The target is a PD-(D/E)XK nuclease domain-containing protein from Erysipelotrichales.

Target sequence: MYMIFICSYFQNAKDTDFENLYNAFETANEKLFTTTYRNILETLPSSFDLKDENSYHMMVLGLCAWMRNIYEVESNREEGLGRGDIVLIAKRNDIPSYVLEFKYSKEECDLDQLANVAIQQIIYKKYDMKLKDKIIYIGLAHHKKSVKVKWINKD

Starting binder sequence: MERIYRMKLSEELVEEIKDLLEDKEKDPIYIFVHVFVQLVEKFDPDFMEDLLLSLAKPNKDVTIHFDEDDDLVIRIRQ

Here is the predicted structure of the unmutated complex.
């Protein structure tokens, strides 16, 4: 029973926040992405405290596995910086590619400013050098279950 | 063209994951979050990243199950 259920779960979840996230990326819908991502964070159990940028990175990387049909998913590691970004390389010409940068603050802070830092790091690191199509930068700044999303069209 | 990831979990974690997977009224995103967040906290980050990137690649099938020793086994065929 467990084998069939687990396989079906990862490959066939279609009427949930997974589908909304998929649609948000496919249609470049910032509002849908932001609403869906906040809902996902709000479902986290109180006993699991995401402790650092790596925790958010891994969670989102796992969510992105749902989109392997339309994106090649890469996780870039910067020397000395750990895991800070995810790159979604579009497999179709009619959808954008994405660069996501994650920030986390243990202390309450100005998350809008921290999200701007994430965007500046995407630009500075030139993560998009191999991307050829329309590109969207997403800066994600977290404090506990709160998030600020900065969404920038690179055109 | 097969990758196998085997994770030995505490008895408490195995029981918790099995209970989550049996609750068919839970939103699939909720179950995913609970399972993967717990695994990420318990295992080497490089191991978990390799697993998640393998799941994100095109594949023919993915099976996830507990074996006879209650190890969590993820098999990915590409």
């Amino acid at each position: 029973m467990y084998m069939i259920f687990i396989c079906s779960y990862f490959q066939n979840a279609k009427d949930t926040d997974f589908e909304n996230l998929y649609n948000a990326f496919e249609t470049a819908n910032e509002k849908l992405f932001t609403t869906t991502y906040r809902n996902i964070l709000e479902t986290l159990p109180s006993s699991f405290d995401l402790k650092d940028e790596n925790s958010y990175h891994m969670m989102v990387l796992g969510l992105c596995a749902w989109m392997r049909n339309i994106y090649e998913v890469e996780s870039n590691r910067e020397e000395g910086l750990g895991r800070g970004d995810i790159v979604l390389i579009a497999k179709r010409n009619d959808i954008p590619s994405y660069v996501l940068e994650f920030k986390y603050s243990k202390e309450e802070c100005d998350l809008d400013q921290l999200a701007n830092v994430a965007i500046q790091q995407i630009i500075y690191k030139k993560y998009d050098m191999k991307l050829k199509d329309k590109i969207i930068y997403i800066g994600l700044a977290h404090h506990k279950k709160s998030v600020k999303v900065k969404w920038i069209n690179k055109d | 063209m097969e990758r196998i990831y085997r994770m030995k979990l505490s008895e408490e974690l195995v029981e918790e994951i099995k209970d989550l997977l049996e609750d068919k009224e839970k939103d699939p995103i909720y179950i995913f979050v609970h399972v993967f967040v717990q695994l990420v906290e318990k295992f080497d980050p490089d191991f978990m990243e390799d697993l998640l990137l393998s799941l994100a690649k095109p594949n023919k099938d993915v099976t996830i199950h507990f074996d006879e020793d209650d190890d969590l086994v993820i098999r990915i065929r590409q």

None of these binders has been made or assayed, so all structures and binding effects are predictions.

## Variant 1: P58S

P58S is predicted to improve binding and becomes the running best. The starting design has no reliable placement, whereas the variant docks, with the backbone of binder loop residue S58 hydrogen-bonded to target R68. Removing the rigid proline may let the loop adapt.

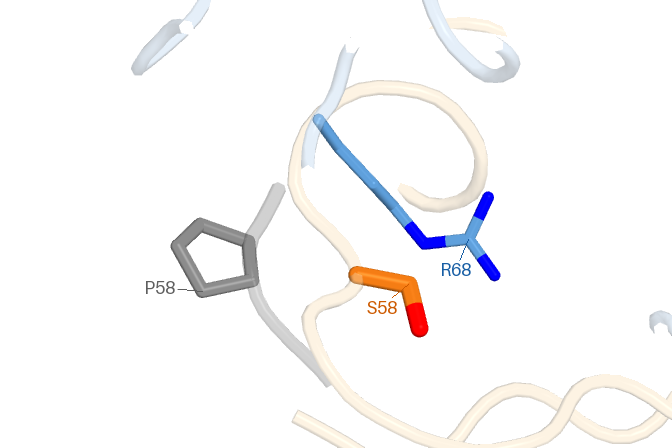
P58S near target R68, with the old binder laid onto the new pose, the old side chain gray, the new one orange and target residues blue. Only one of the repeated predictions is pictured each time, with dashes for its possible hydrogen bonds; the text follows the consensus of the predictions, so the two can differ.

## Variant 2: E41Y + E49V + D67I

With E41Y + E49V + D67I, predicted affinity falls sharply. Binder E41 had touched target F48 and hydrogen-bonded to the target's D49 backbone, E49 had met target M58 and R77, and D67 only grazed target Y2. With these acids replaced together, the pose becomes uncertain and no single cause can be assigned.

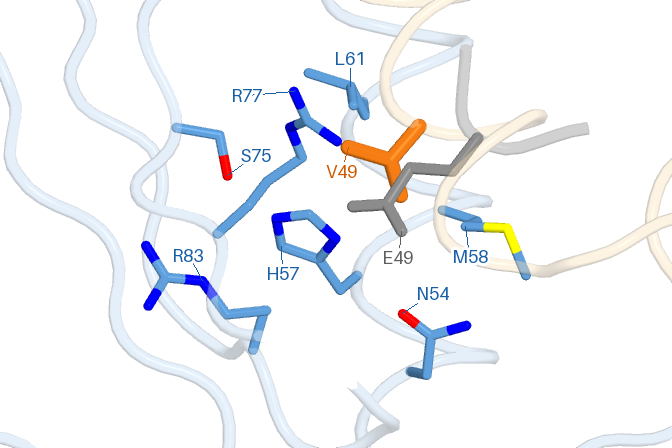
E49V with target M58, S75, R77 and R83.

## Variant 3: Y30R + V37L + L55P

Y30R + V37L + L55P comes out behind in the prediction. Binder V37 had rested against target P45 and F48, while Y30 and L55 made only glancing contact. The variant no longer docks convincingly. Proline may disrupt helix 3, but its effect is not isolated.

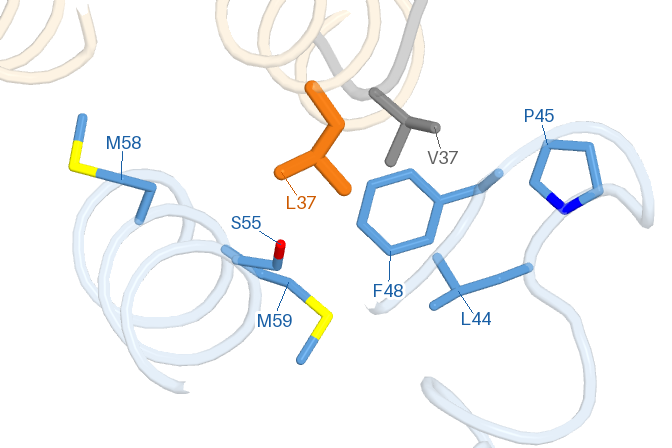
V37L with target L44, P45, F48 and M59.

## Variant 4: K18R + V33F + Q38I

Predicted affinity rises greatly with K18R + V33F + Q38I, the new running best. In helix 2, V33 had touched only target L44, whereas F33 reaches a hydrophobic pocket of target F18, I40, L44, M59, G62 and L63. The pose shifts, bringing binder I29 and F32 against target W66. R18 makes no lasting contact and I38 just brushes target S47, so pocket filling is the likeliest explanation, though it is not tested alone.

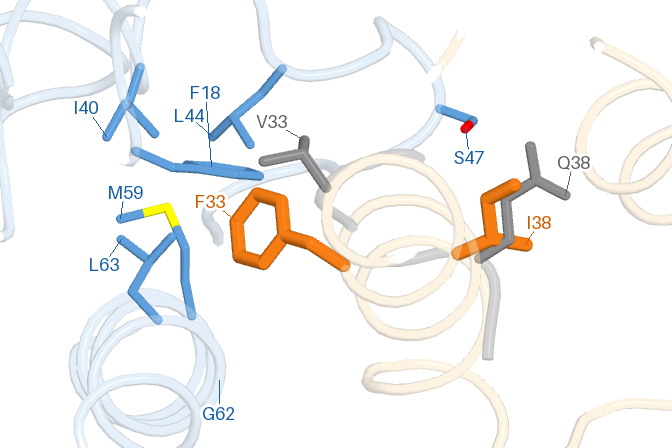
V33F + Q38I with target F18, L44, S47, M59 and L63.

## Variant 5: E49Y

E49Y is computed to be strongly unfavorable. In helix 3, binder E49 forms salt bridges with target R77 and R83 and a hydrogen bond to target S75. Tyrosine touches target M58 and L61 and bonds to the S75 backbone, but cannot pair with the arginines' charge. Binder D46 also loses its bridge to R83.

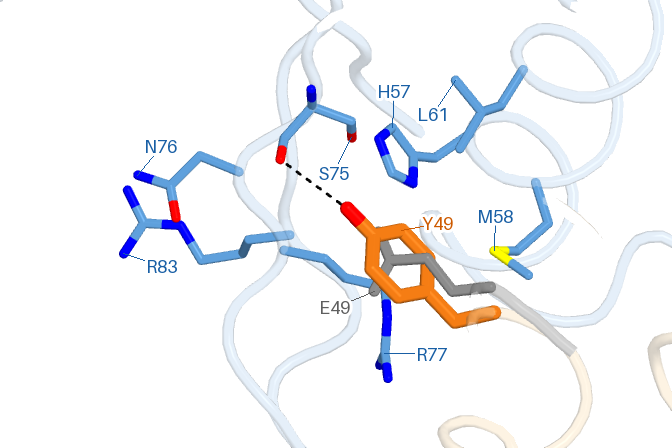
E49Y with target M58, S75, R77 and R83.

## Variant 6: F36Y

F36Y falls far behind the running best in the prediction. Binder F36, in helix 2, lies against target M58. Tyrosine keeps this contact, touches target G62 and hydrogen-bonds to the M58 backbone. These gains do not explain the loss, though burying a hydroxyl may cost more than its bond repays.

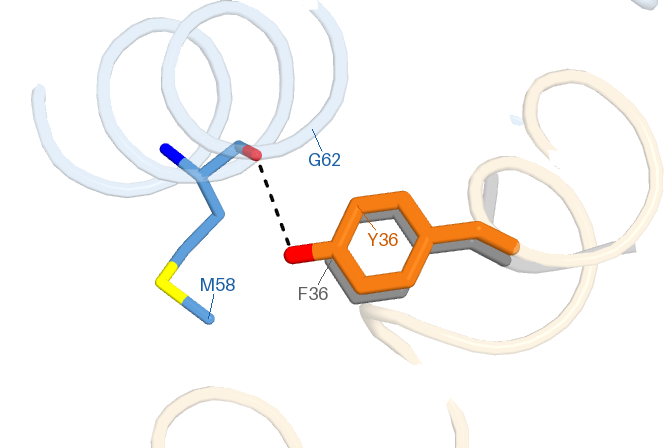
F36Y with target M58 and G62.

## Variant 7: D46W

D46W is predicted to impair binding. Tryptophan leans on target R77 but gives up the salt bridges that this helix 3 aspartate made with target R77 and R83. Binder E49 loses its R83 bridge too, suggesting that the acids work together.

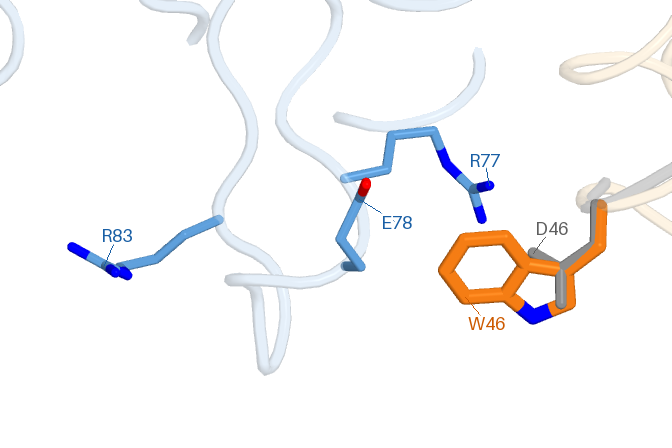
D46W with target R77, E78 and R83.

## Variant 8: V37K + S58Y + V62F

For V37K + S58Y + V62F, predicted affinity drops steeply. Binder V37 had sat among target L44, P45 and F48, S58 had bonded to target R68, and V62 had paired backbones with target F5. No dependable pose remains. A charge in the hydrophobic patch could be responsible, as could either added ring.

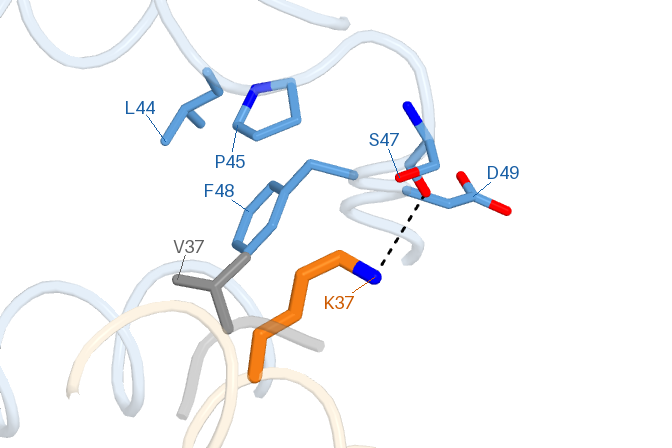
V37K with target L44, P45 and F48.

## Variant 9: V37L

V37L alone comes out ahead in the prediction and is carried forward. Leucine keeps target P45 and F48 and trades L44 for M59, while binder L21 gains target M3 and F5. The longer side chain seems to fit this patch better. Its earlier appearance, in variant 3, came with other substitutions and a different background.

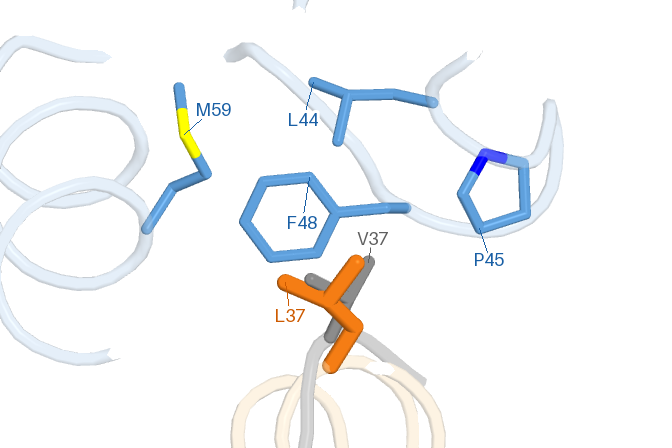
V37L with target L44, P45, F48 and M59.

## Variant 10: F33Y + F36Y + S58A

F33Y + F36Y + S58A is computed to be unfavorable. Binder Y33 and Y36 hydrogen-bond to the backbones of target M59 and M58, respectively, but Y33 loses target L44. A58 preserves the backbone bond to target R68. The hydroxyls are the likelier burden, since F36Y already fared poorly alone.

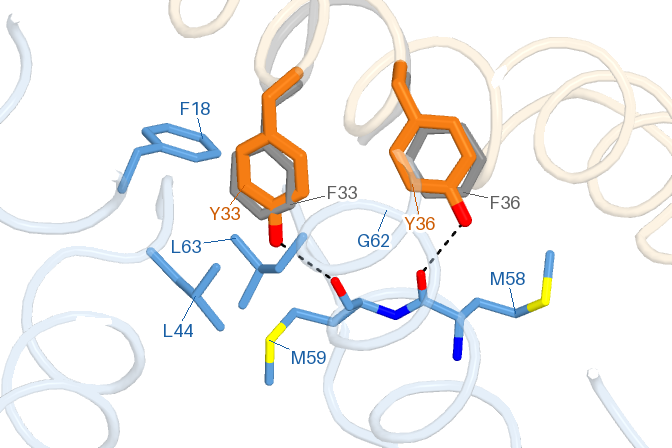
F33Y + F36Y with target F18, L44, M58 and M59.

## Variant 11: E49I

E49I is predicted to impair binding severely. Isoleucine touches target M58 and L61 but forfeits the S75 hydrogen bond and the salt bridges to R77 and R83. As with tyrosine, hydrophobic contact appears a poor substitute for charge.

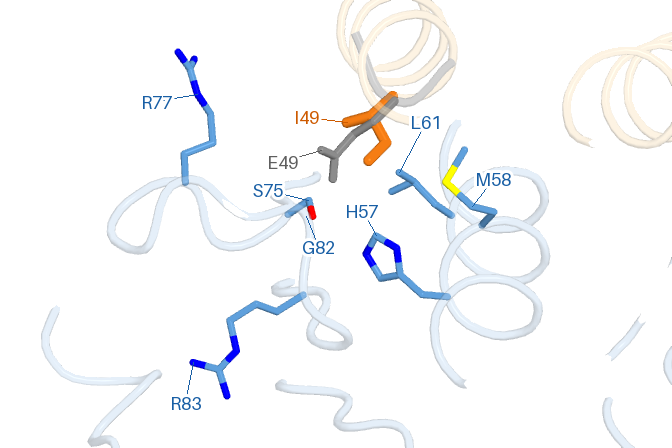
E49I with target M58, L61, S75, R77 and R83.

## Variant 12: L37F + S58R + D61F

L37F + S58R + D61F lands far behind in the prediction. Binder F37 exchanges target P45 for L44, and R58 loses the backbone bond to target R68. In the same loop, F61 meets target F5 but abandons aspartate's contact with target I6 and its bond to the C7 backbone. The lost loop bonds may matter, but the effects cannot be separated.

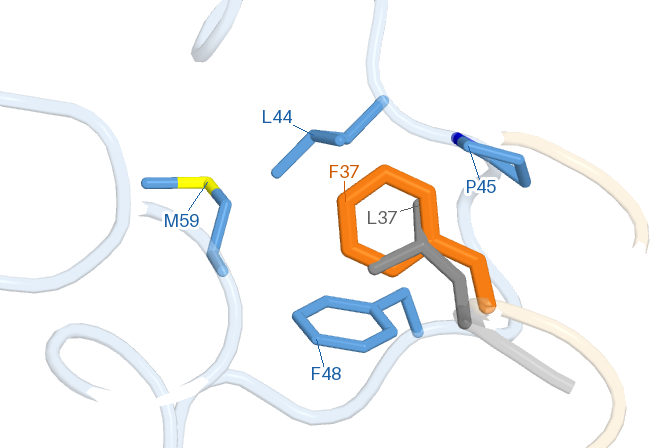
L37F with target L44, P45, F48 and M59.

## Variant 13: A56I

Predicted affinity falls with A56I. This helix 3 alanine fits against target A65 and V73. Isoleucine adds target L61, but binder L55 loses A65 and binder E49 loses some contact with target S75. The extra bulk may nudge the helix out of place.

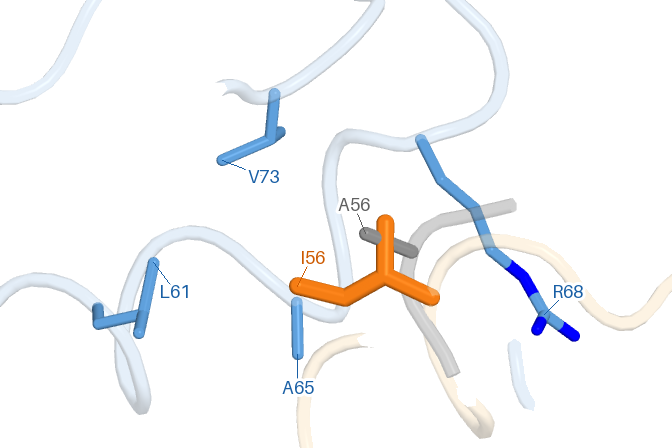
A56I with target L61, A65 and V73.

## Variant 14: I29L + L52I + A56V

I29L + L52I + A56V trails the running best in the prediction. Binder L29 keeps target F10, F18 and W66 but loses S8 and Y9, and binder L21 and I31 slip off target F5. I52 and V56 retain their predecessors' partners. Even conservative substitutions seem to loosen the fit, though none is isolated here.

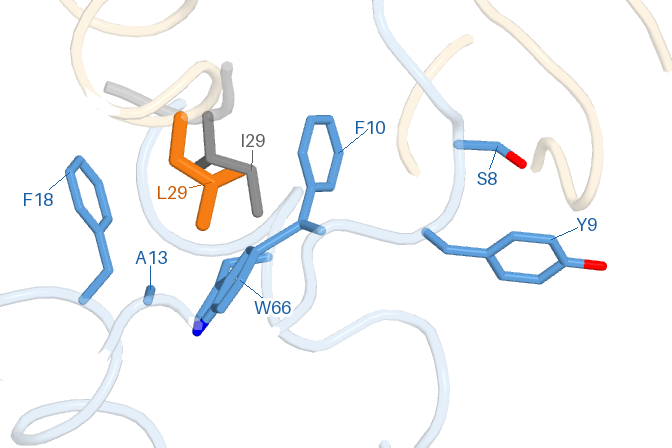
I29L with target S8, Y9, F10, F18 and W66.

## Variant 15: F33Y + L53F + F66Y

The computed effect of F33Y + L53F + F66Y is very unfavorable. Binder Y33 again bonds to the target's M59 backbone and loses L44. F53 spreads beyond target S75 onto L61, V73 and E74, possibly crowding binder E49, which loses some contact with M58 and S75. Y66 keeps its backbone pairing with target M1. The blame cannot be divided.

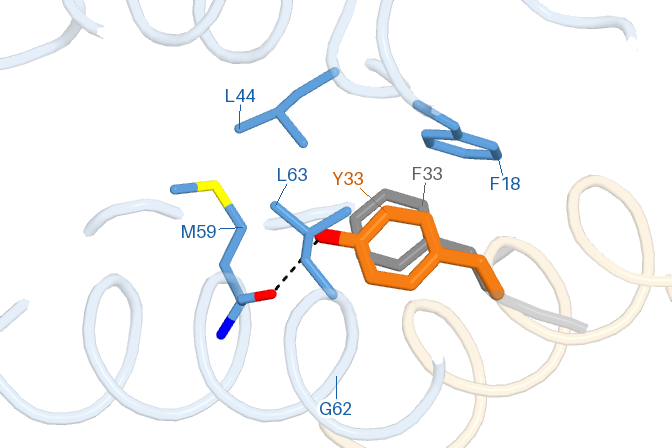
F33Y with target F18, L44, M59 and L63.

## Variant 16: E49Q + V62E + H65Q

E49Q + V62E + H65Q is predicted to impair binding. Neutral Q49 bonds to the target's S75 backbone but loses the arginine bridges. Binder E62 gains a salt bridge to target R68 while losing its strand pairing with target F5, and Q65 stays against target Y2. The new bridge apparently cannot offset the losses.

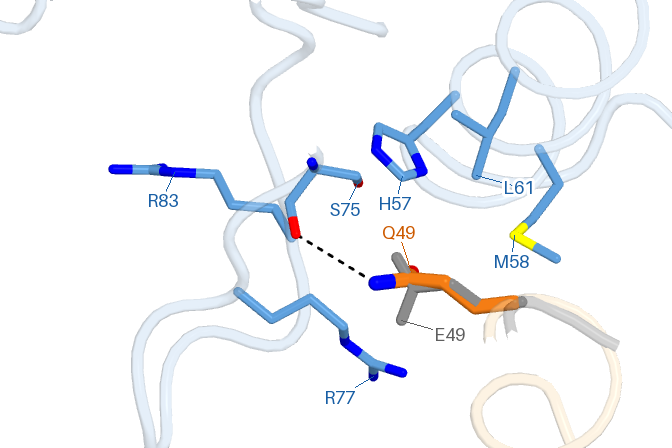
E49Q with target S75, R77 and R83.

## Variant 17: L21V + E22V + I29L

With L21V + E22V + I29L, predicted affinity declines. In helix 1, V21 keeps target M3 but no longer reaches F5, and V22 loses target M1, only skimming M3. Binder L29 gains target C7 but loses S8, Y9 and F10. Thinner packing probably contributes, with no single substitution singled out.

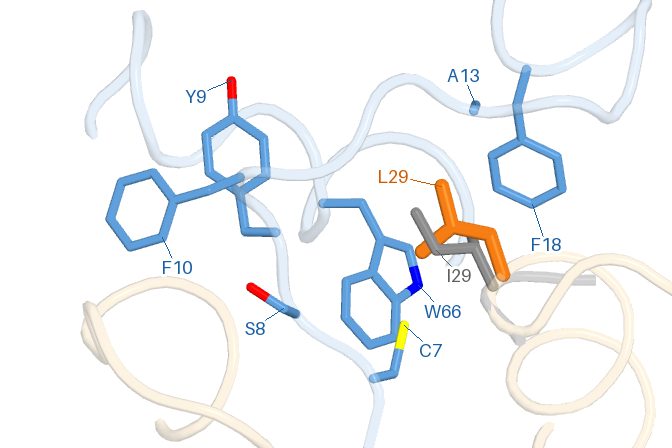
I29L with target C7, S8, Y9, F10 and W66.

## The overall best design

Variant 9 is the overall best, carrying K18R + V33F + V37L + Q38I + P58S. It comes out far ahead of the start in the prediction, with a confidently modelled interface.

Final binder sequence: MERIYRMKLSEELVEEIRDLLEDKEKDPIYIFFHVFLILVEKFDPDFMEDLLLSLAKSNKDVTIHFDEDDDLVIRIRQ

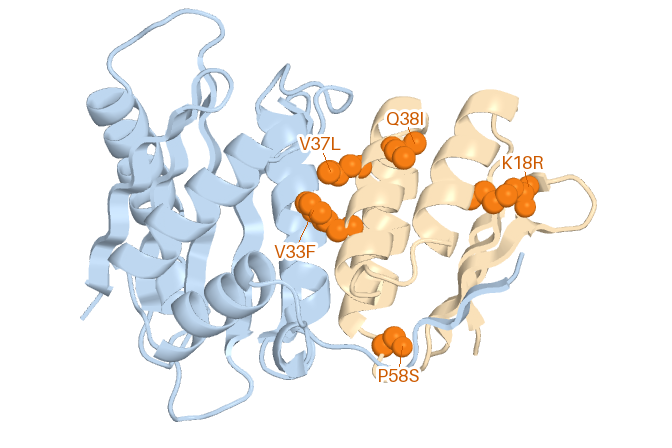
The final complex, with the target pale blue, the binder pale orange and side chains that differ from the start as orange spheres.

## What this target wants from a binder

The predictions favor a hydrophobic face on binder helix 2: I29 against target F10 and W66, F33 in the pocket around target F18, M59 and L63, F36 against target M58, and L37 against target P45, F48 and M59. Tyrosine at 36 is disfavored despite its extra hydrogen bond. The evidence against tyrosine at 33 and leucine at 29 comes only from combined substitutions.

On helix 3, they favor acids at 46 and 49, facing target R77 and R83, and a small alanine at 56, facing target A65 and V73. Hydrophobic replacements for those acids and added bulk at 56 are best avoided.

They also favor serine over proline at binder position 58, whose backbone bonds to target R68. Beyond that loop, the best model pairs binder V62, I64 and F66 with the backbones of target F5, M3 and M1, an arrangement that appears worth preserving.